Nanobody changes against a Bacillota VRR-NUC domain-containing protein

The starting design was a nanobody (VHH), modelled with its three CDRs against helices, strands and loops of a VRR-NUC domain-containing protein from Bacillota. All structures and binding outcomes here were computed, and none was measured. Numbering is sequential along each chain and follows no antibody scheme.

Target: MLEREVEKYFKEQVENTSSYCLKFTSPGTRGVPDRIVVSDRGVFFVELKRPKGGRLSPWQRRWRKKFRDLGHEVIVIHDKEGVDDFVNCYLA

Starting design: QVQLVESGGGLVQAGGSLRLSCAASGSISGLLSMGWYRQAPGKQRELVAVISILGGTDYADSVEGRSTISSDNAKNTVYLQLSSLKPEDTAVYYCNAIIPRIDEGGGSQQYWGQGTQVTVSS

Modelled complex:
């Protein structure tokens, strides 16, 4: 399964909960999380990776650490099961 | 209203091992991650290891290969196994949990334990 297939499924499932799945960028800064999910249950930062061999880059690991130091997790999702778990645990 | 209770710290000789435990209680529904930070005298607090409900485990470079974080979900407890300990691992180790704050507009809320001292003698 390709990373873009996980990304498409993620966007579809999040938007089915009446939540927004937006691309998150910081121009000039590497490694910020790929997505921000805005819901009536919370705001979530998400990295989407392919099921096998998908790893956070050094820049992404650094930003995940910075986010955690301020009390914000960056959720890493590798497959459709991870998407379903995220939606069921946090958006449903 | 979340409590984190650490245990397992102490004095150990270089090359030795310790297992730290952190039990979570209270309103822990929606837990995103639990992990360990440490702070040595005169240094900033640094991440050691994290276990995420959805994203697996992550380790600081300084302990990779010498540490294992794991969880017992039935007991709401995470463990940090440290091995091949060095004097530079001497620090107060803090348990950390991140839980979404539903009532306050969607930010995550961070909880800390009181810390447990690990001292590695040469």
């Amino acid at each position: 399964m390709l990373e873009r297939e996980v990304e498409k499924y993620f966007k579809e499932q999040v938007e089915n909960t009446s939540s927004y799945c937006l691309k998150f960028t910081s121009p000039g800064t590497r490694g910020v999380p790929d997505r921000i999910v805005v819901s009536d249950r919370g705001v979530f930062f998400v990295e989407l990776k392919r099921p096998k061999g998908g790893r956070l880059s050094p820049w992404q690991r650094r930003w995940r650490k910075k986010f955690r130091d301020l009390g914000h997790e960056v959720i890493v999702i590798h497959d459709k099961e991870g998407v379903d778990d995220f939606v069921n645990c946090y958006l449903a | 209203q979340v409590q984190l209770v650490e245990s397992g710290g102490g004095l150990v000789q270089a090359g030795g091992s310790l297992r730290l435990s952190c039990a979570a209680s209270g309103s822990i529904s929606g837990l995103l991650s639990m992990g360990w930070y440490r702070q040595a005298p005169g240094k900033q607090r640094e991440l050691v290891a994290v276990i995420s409900i959805l994203g697996g485990t992550d380790y600081a470079d300084s302990v990779e290969g010498r540490s294992t974080i794991s969880s017992d979900n039935a007991k709401n407890t995470v463990y940090l196994q440290l091995s091949s300990l060095k004097p530079e691992d001497t620090a107060v180790y803090y348990c950390n949990a991140i839980i979404p704050r539903i009532d306050e507009g969607g930010g995550s809320q961070q909880y800390w334990g009181q810390g447990t001292q690990v001292t590695v003698s040469s």

In CDR1, the Leu31 backbone hydrogen-bonded to target Tyr90, Leu32 lay against target Glu73, Ile75 and Tyr90, and Ser33 hydrogen-bonded to that glutamate. In CDR2, Leu54 rested on target Asp85, Phe86 and Tyr90, while Val50 touched target Arg68 and Asp58 formed a salt bridge with it. CDR3 residues Ile98, Pro100 and Gln110 together covered target Phe44, Arg68, Gly71 and Glu73. From the framework, Tyr37 bonded to target Asp69, and Asp61 paired with target Arg61.

Step 1. Ile53→Asp in CDR2 was predicted to be damaging. The isoleucine had only grazed target Tyr90, yet with aspartate the model could not place the binder reliably. A negative charge may be unwelcome near the helix bearing target Asp85. The starting design was kept.

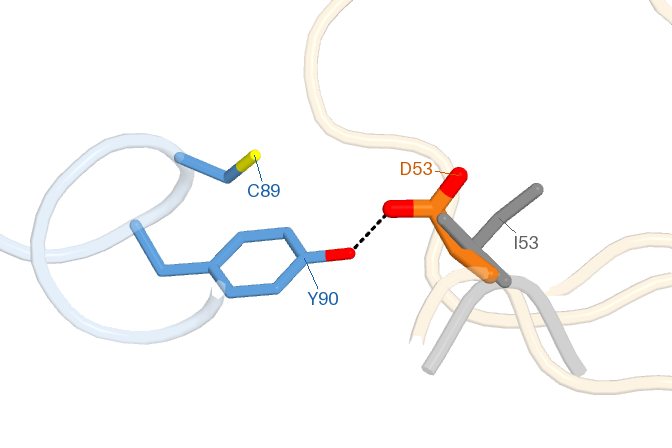
Ile53→Asp beside target Cys89 and Tyr90, with the old side chain gray, the new one orange and target residues blue. Throughout, dashed lines are the polar contacts of just the one model drawn; a bond that most other predictions lack is treated as absent in the text.

Step 2. Ile53→Arg and Gly56→Asp in CDR2, with Asp103→Gly in CDR3, made the design far more likely to bind, by the model. Arg53 lay against target Cys89. Asp56 formed a salt bridge with target Arg64 and touched Val76, where glycine had made no lasting contact. Position 103 stayed unengaged, and binder Pro100 lost target Phe44. The new charge pair plausibly helped, but no change was tested alone. All three were carried forward.

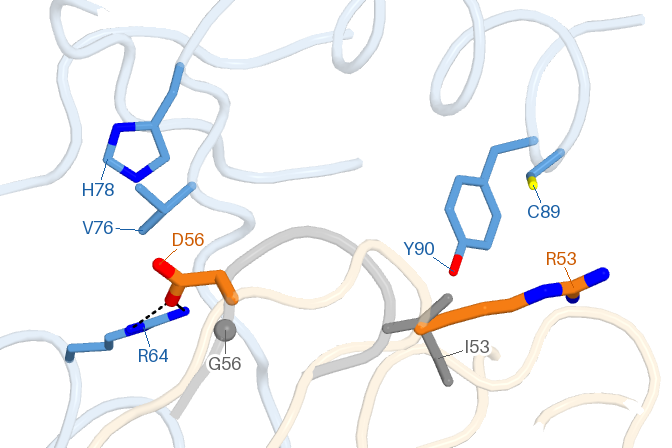
Gly56→Asp and Ile53→Arg with target Arg64, Val76, His78, Cys89 and Tyr90.

Step 3. Gln110→Arg in CDR3 was predicted to be tolerated, with no clear gain. Both side chains hydrogen-bonded to the backbone of target Arg68 and Asp69, and the arginine's broader contact brought no evident benefit. Either long hydrogen-bond donor apparently served. Gln110 stayed.

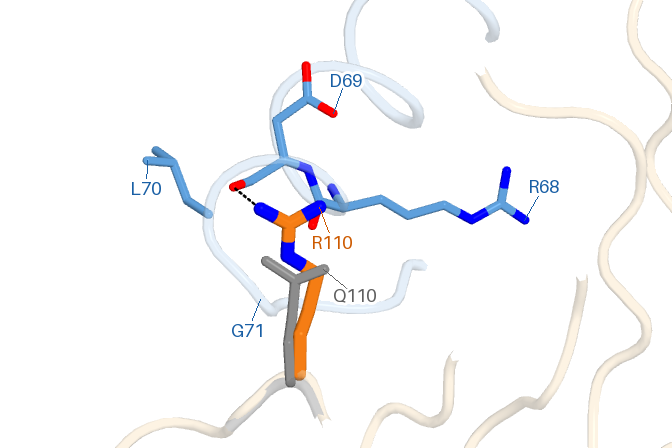
Gln110→Arg with target Arg68, Asp69, Leu70 and Gly71.

Step 4. Ser33→Asn in CDR1, Asp58→Phe in CDR2 and Gly107→Asn in CDR3 were together predicted to weaken binding greatly. No dependable complex emerged. Ser33 had bonded to target Glu73, Asp58 had paired with target Arg68, and Gly107 had only brushed target His72. Phenylalanine cannot form a salt bridge, but the blame could not be divided, and all three were dropped.

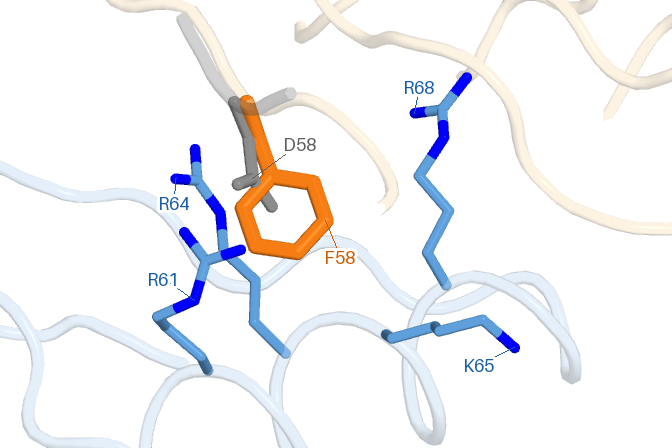
Asp58→Phe with target Arg61, Arg64, Lys65 and Arg68.

Step 5. With Leu54→Trp in CDR2, plus Ile98→Asp and Gly106→Glu in CDR3, the model found binding much less likely. The binder's placement became uncertain. Leu54 had rested on target Asp85 and Phe86, Ile98 had lain across target Arg68, Gly71 and Glu73, and Gly106 had been free. Tryptophan's bulk or an acid beside Glu73 could have been responsible. None was kept.

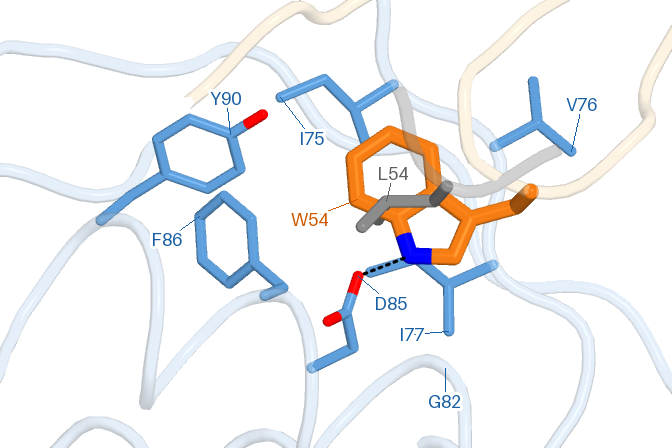
Leu54→Trp with target Ile75, Val76, Ile77, Gly82, Asp85, Phe86 and Tyr90.

Step 6. Gly106→Phe in CDR3 left predicted binding about the same. Neither residue held a contact with the target, so the ring apparently had nothing to settle against, although binder Asp58 gained a salt bridge with target Arg64. Glycine was retained.

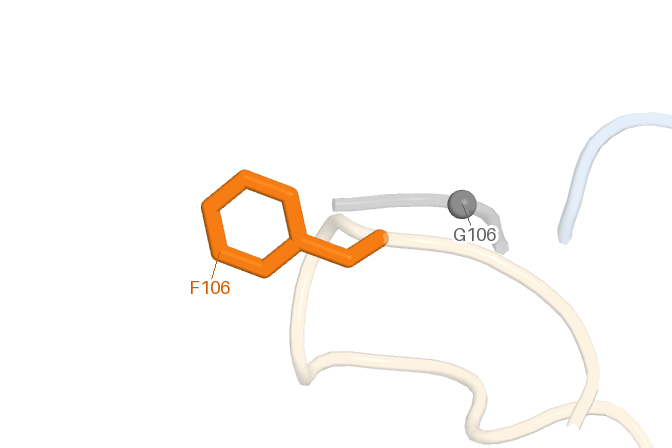
Gly106→Phe, with the old binder laid onto the new pose and no target residue close enough to draw.

Step 7. Leu32→Met in CDR1 was predicted to weaken binding. Methionine touched target Phe44, Glu73 and Tyr90 just as leucine had, but binder Asp58 and Gln110 lost bonds to target Arg68. The local contacts did not explain the result, though branched leucine may seat the binder better. It stayed.

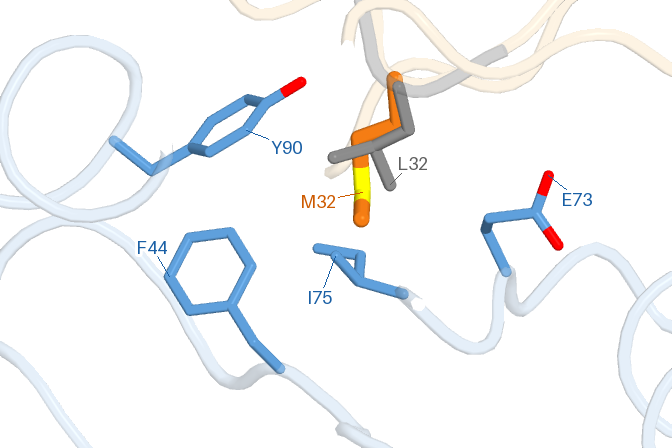
Leu32→Met with target Phe44, Glu73, Ile75 and Tyr90.

Step 8. By the model, Asp56→Trp in CDR2 made binding less likely. The ring spread over target Leu56, Arg64 and Val76, but the salt bridge to Arg64 disappeared, as did that between binder Asp58 and target Arg68. Charge pairing seemed to suit this site better than added surface, and Asp56 was kept.

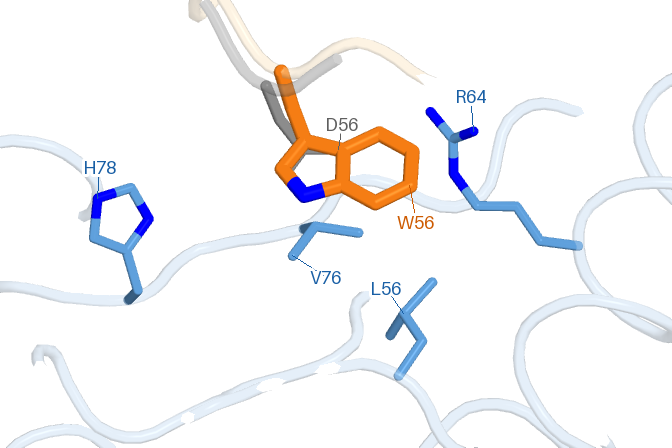
Asp56→Trp with target Leu56, Arg64, Val76 and His78.

Step 9. Ser33→Val in CDR1, with Val50→Gly and Leu54→Ala in CDR2, was predicted to be severely damaging. The model gave no trustworthy arrangement. The changes removed the hydroxyl that had bonded to target Glu73 and trimmed side chains that had met target Arg68, Asp85 and Phe86. Any of these losses might have mattered, and the set was discarded.

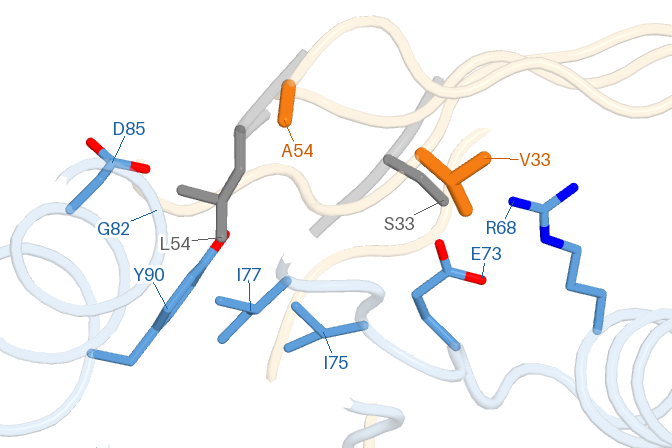
Leu54→Ala and Ser33→Val with target Arg68, Glu73, Ile75, Ile77, Gly82, Asp85 and Tyr90.

Step 10. Pro100→Gln in CDR3 was predicted to be advantageous. Glutamine reached target Phe44, which proline no longer touched, and binder Gly106 gained a backbone hydrogen bond with target Val43. A longer side chain and a freer backbone probably let the loop settle against this strand. Gln100 joined the best design so far.

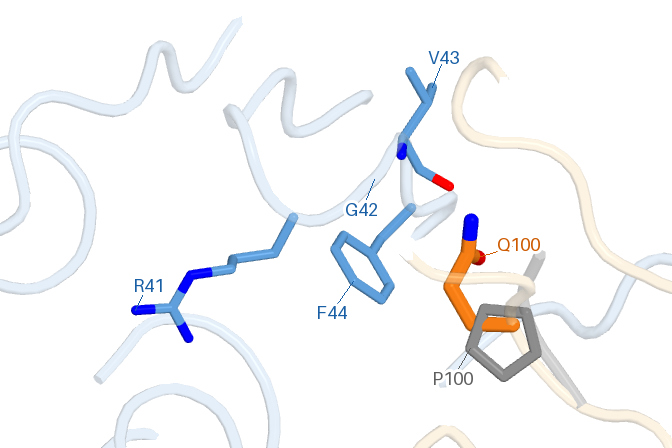
Pro100→Gln with target Arg41, Gly42, Val43 and Phe44.

Step 11. Leu54→Ala in CDR2, this time alone, was predicted to weaken binding. Alanine fell short of target Asp85 and Phe86, and binder Leu32 lost target Phe44. New bonds from binder Arg53 to target Asp85 and Tyr90 did not compensate, suggesting that leucine's nonpolar bulk mattered. Leu54 remained.

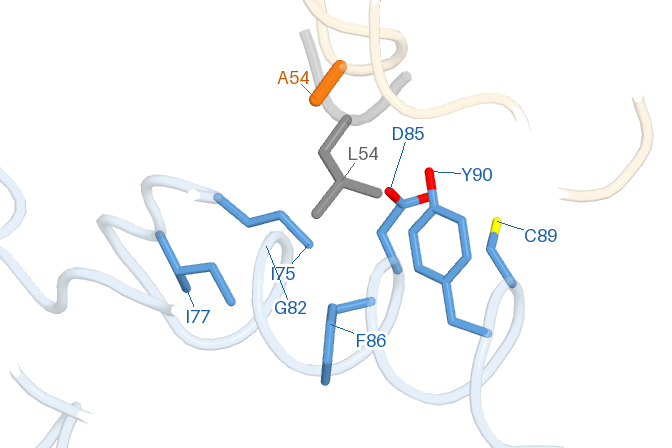
Leu54→Ala with target Ile75, Ile77, Gly82, Asp85, Phe86, Cys89 and Tyr90.

Step 12. Ile102→Leu in CDR3 was predicted to strengthen binding. Leucine lay against target Arg41, which isoleucine had only skimmed. Binder Gln109 gained a backbone bond with target Gly71, while bonds to target Val43, Asp69 and His72 were lost. Moving the side-chain branch away from the backbone may have let the loop fit better. Leu102 was carried forward.

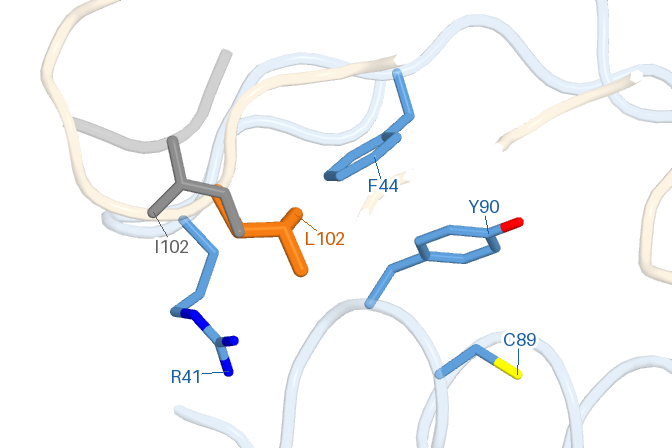
Ile102→Leu with target Arg41, Phe44, Cys89 and Tyr90.

Step 13. Leu102→Pro in CDR3 left the design less likely to bind, by the model. Proline still touched target Arg41, but backbone bonds from binder Gly103 to that arginine and from Gln109 to target Gly71 vanished. Its rigid ring probably reshaped the loop at a cost that new Gln100 contacts did not repay. Leucine stayed.

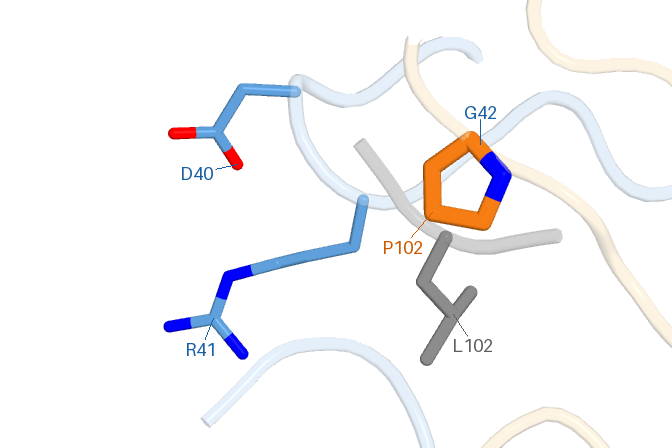
Leu102→Pro with target Asp40, Arg41 and Gly42, the old binder laid onto the new pose.

Step 14. Asp58→Glu in CDR2 was predicted to be tolerated, leaving things essentially level. Glutamate kept the salt bridges to target Arg61, Arg64 and Arg68, though it nestled less against Arg68. Charge seemed to matter more than length here. Asp58 was retained.

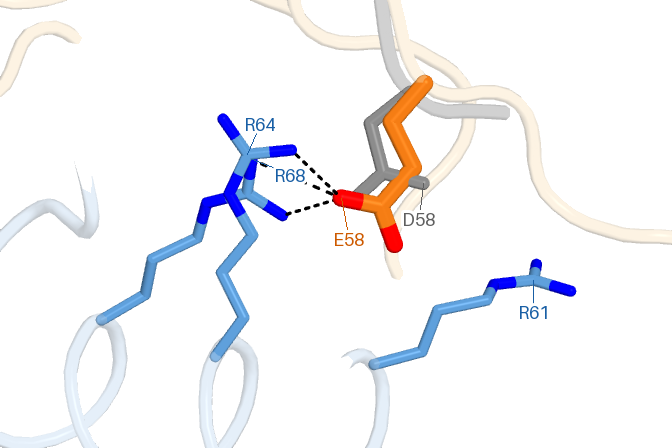
Asp58→Glu with target Arg61, Arg64 and Arg68.

Step 15. Tyr59→Asn in CDR2, with Leu102→Ile and Gly103→Ala in CDR3, was predicted to weaken binding sharply. Asn59 kept the backbone bond to target Arg61 and Ile102 touched target Arg41, but Ala103 lost glycine's backbone bond to Arg41. Binder Asp58 also let go of target Arg64 and Arg68. Isoleucine had already fared worse than leucine, but each change's share here was unknown. All were dropped.

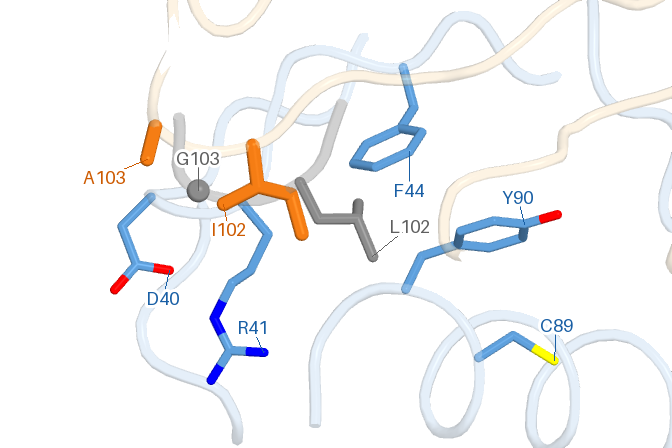
Leu102→Ile and Gly103→Ala with target Asp40, Arg41, Phe44, Cys89 and Tyr90.

Step 16. For Leu54→Tyr in CDR2, the prediction was strongly damaging. Tyrosine reached target Ile75 and Gly82 and hydrogen-bonded to Asp85 and the Phe86 backbone. However, binder Leu32 lost target Phe44, and Asp58 lost its bridge to target Arg64. The larger ring may have shifted the binder; with the alanine result, this pointed to a site sized for leucine, which was kept.

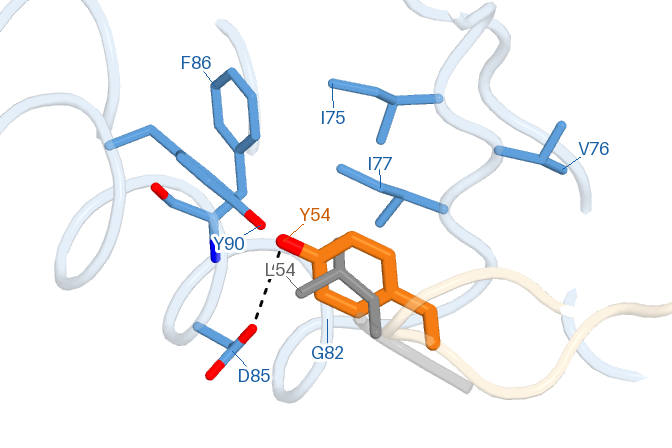
Leu54→Tyr with target Ile75, Val76, Ile77, Gly82, Asp85, Phe86 and Tyr90.

Step 17. Ser108→Thr in CDR3 was predicted to be damaging. Threonine kept the hydrogen bond to the target Gly71 backbone and added one to His72, but binder Gln109 and Gln110 lost bonds to target Gly71 and Arg68, and Ile98 left target Glu73. The extra methyl perhaps disturbed a closely fitted loop. Serine remained.

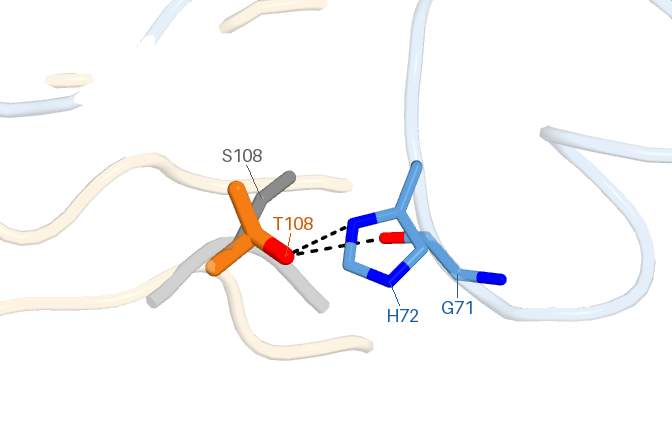
Ser108→Thr with target Gly71 and His72.

Step 18. Ser33→Arg in CDR1 made binding far less likely, by the model. Arginine replaced serine's hydrogen bond to target Glu73 with a salt bridge, but brought its positive charge close to target Arg68, which lost close contact with binder Val50 and Asp58. Crowding and repulsion probably outweighed the new pairing, and Ser33 was kept.

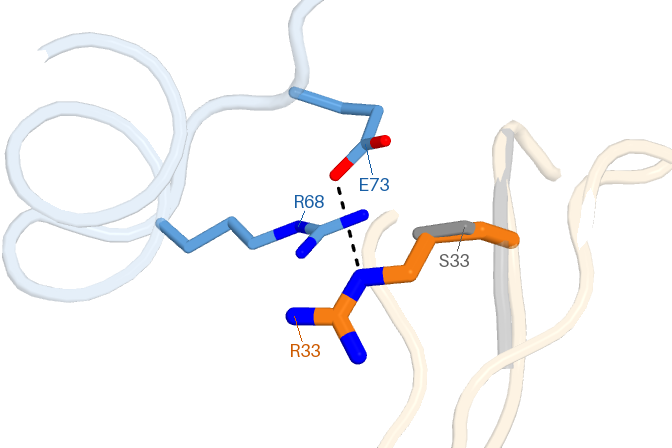
Ser33→Arg with target Arg68 and Glu73.

The best design overall came from step 12 and carried Ile53→Arg, Gly56→Asp, Pro100→Gln, Ile102→Leu and Asp103→Gly. It was predicted to be far more likely to bind than the start, and its interface was modelled with confidence.

Final design: QVQLVESGGGLVQAGGSLRLSCAASGSISGLLSMGWYRQAPGKQRELVAVISRLGDTDYADSVEGRSTISSDNAKNTVYLQLSSLKPEDTAVYYCNAIIQRLGEGGGSQQYWGQGTQVTVSS

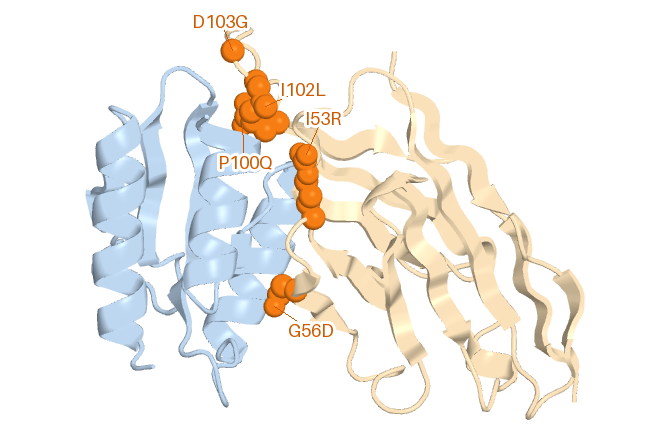
The whole final complex, with the target pale blue, the binder pale orange and side chains that differ from the start as orange spheres.

Against this target, the predictions favored acidic side chains at binder positions 56 and 58, facing target Arg61, Arg64 and Arg68, with either acid serving at 58. They favored leucine at binder 32 and 54, against the patch around target Phe44, Phe86 and Tyr90, and a small serine at 33 to bond with target Glu73. Arginine at binder 53 belonged to the best design but was never tested alone. In CDR3, the preferred arrangement had Gln100 on target Phe44, Leu102 and Gly103 on Arg41, and Ile98, Ser108, Gln109 and a long donor at 110 along target Arg68 to Glu73.

The predictions disfavored an acid at binder 53, arginine at 33, methionine at 32, alanine or an aromatic ring at 54, tryptophan at 56, proline at 100 or 102, and β-branched residues at 102 or 108. Extra contacts at one position repeatedly failed to help when established ones were lost elsewhere.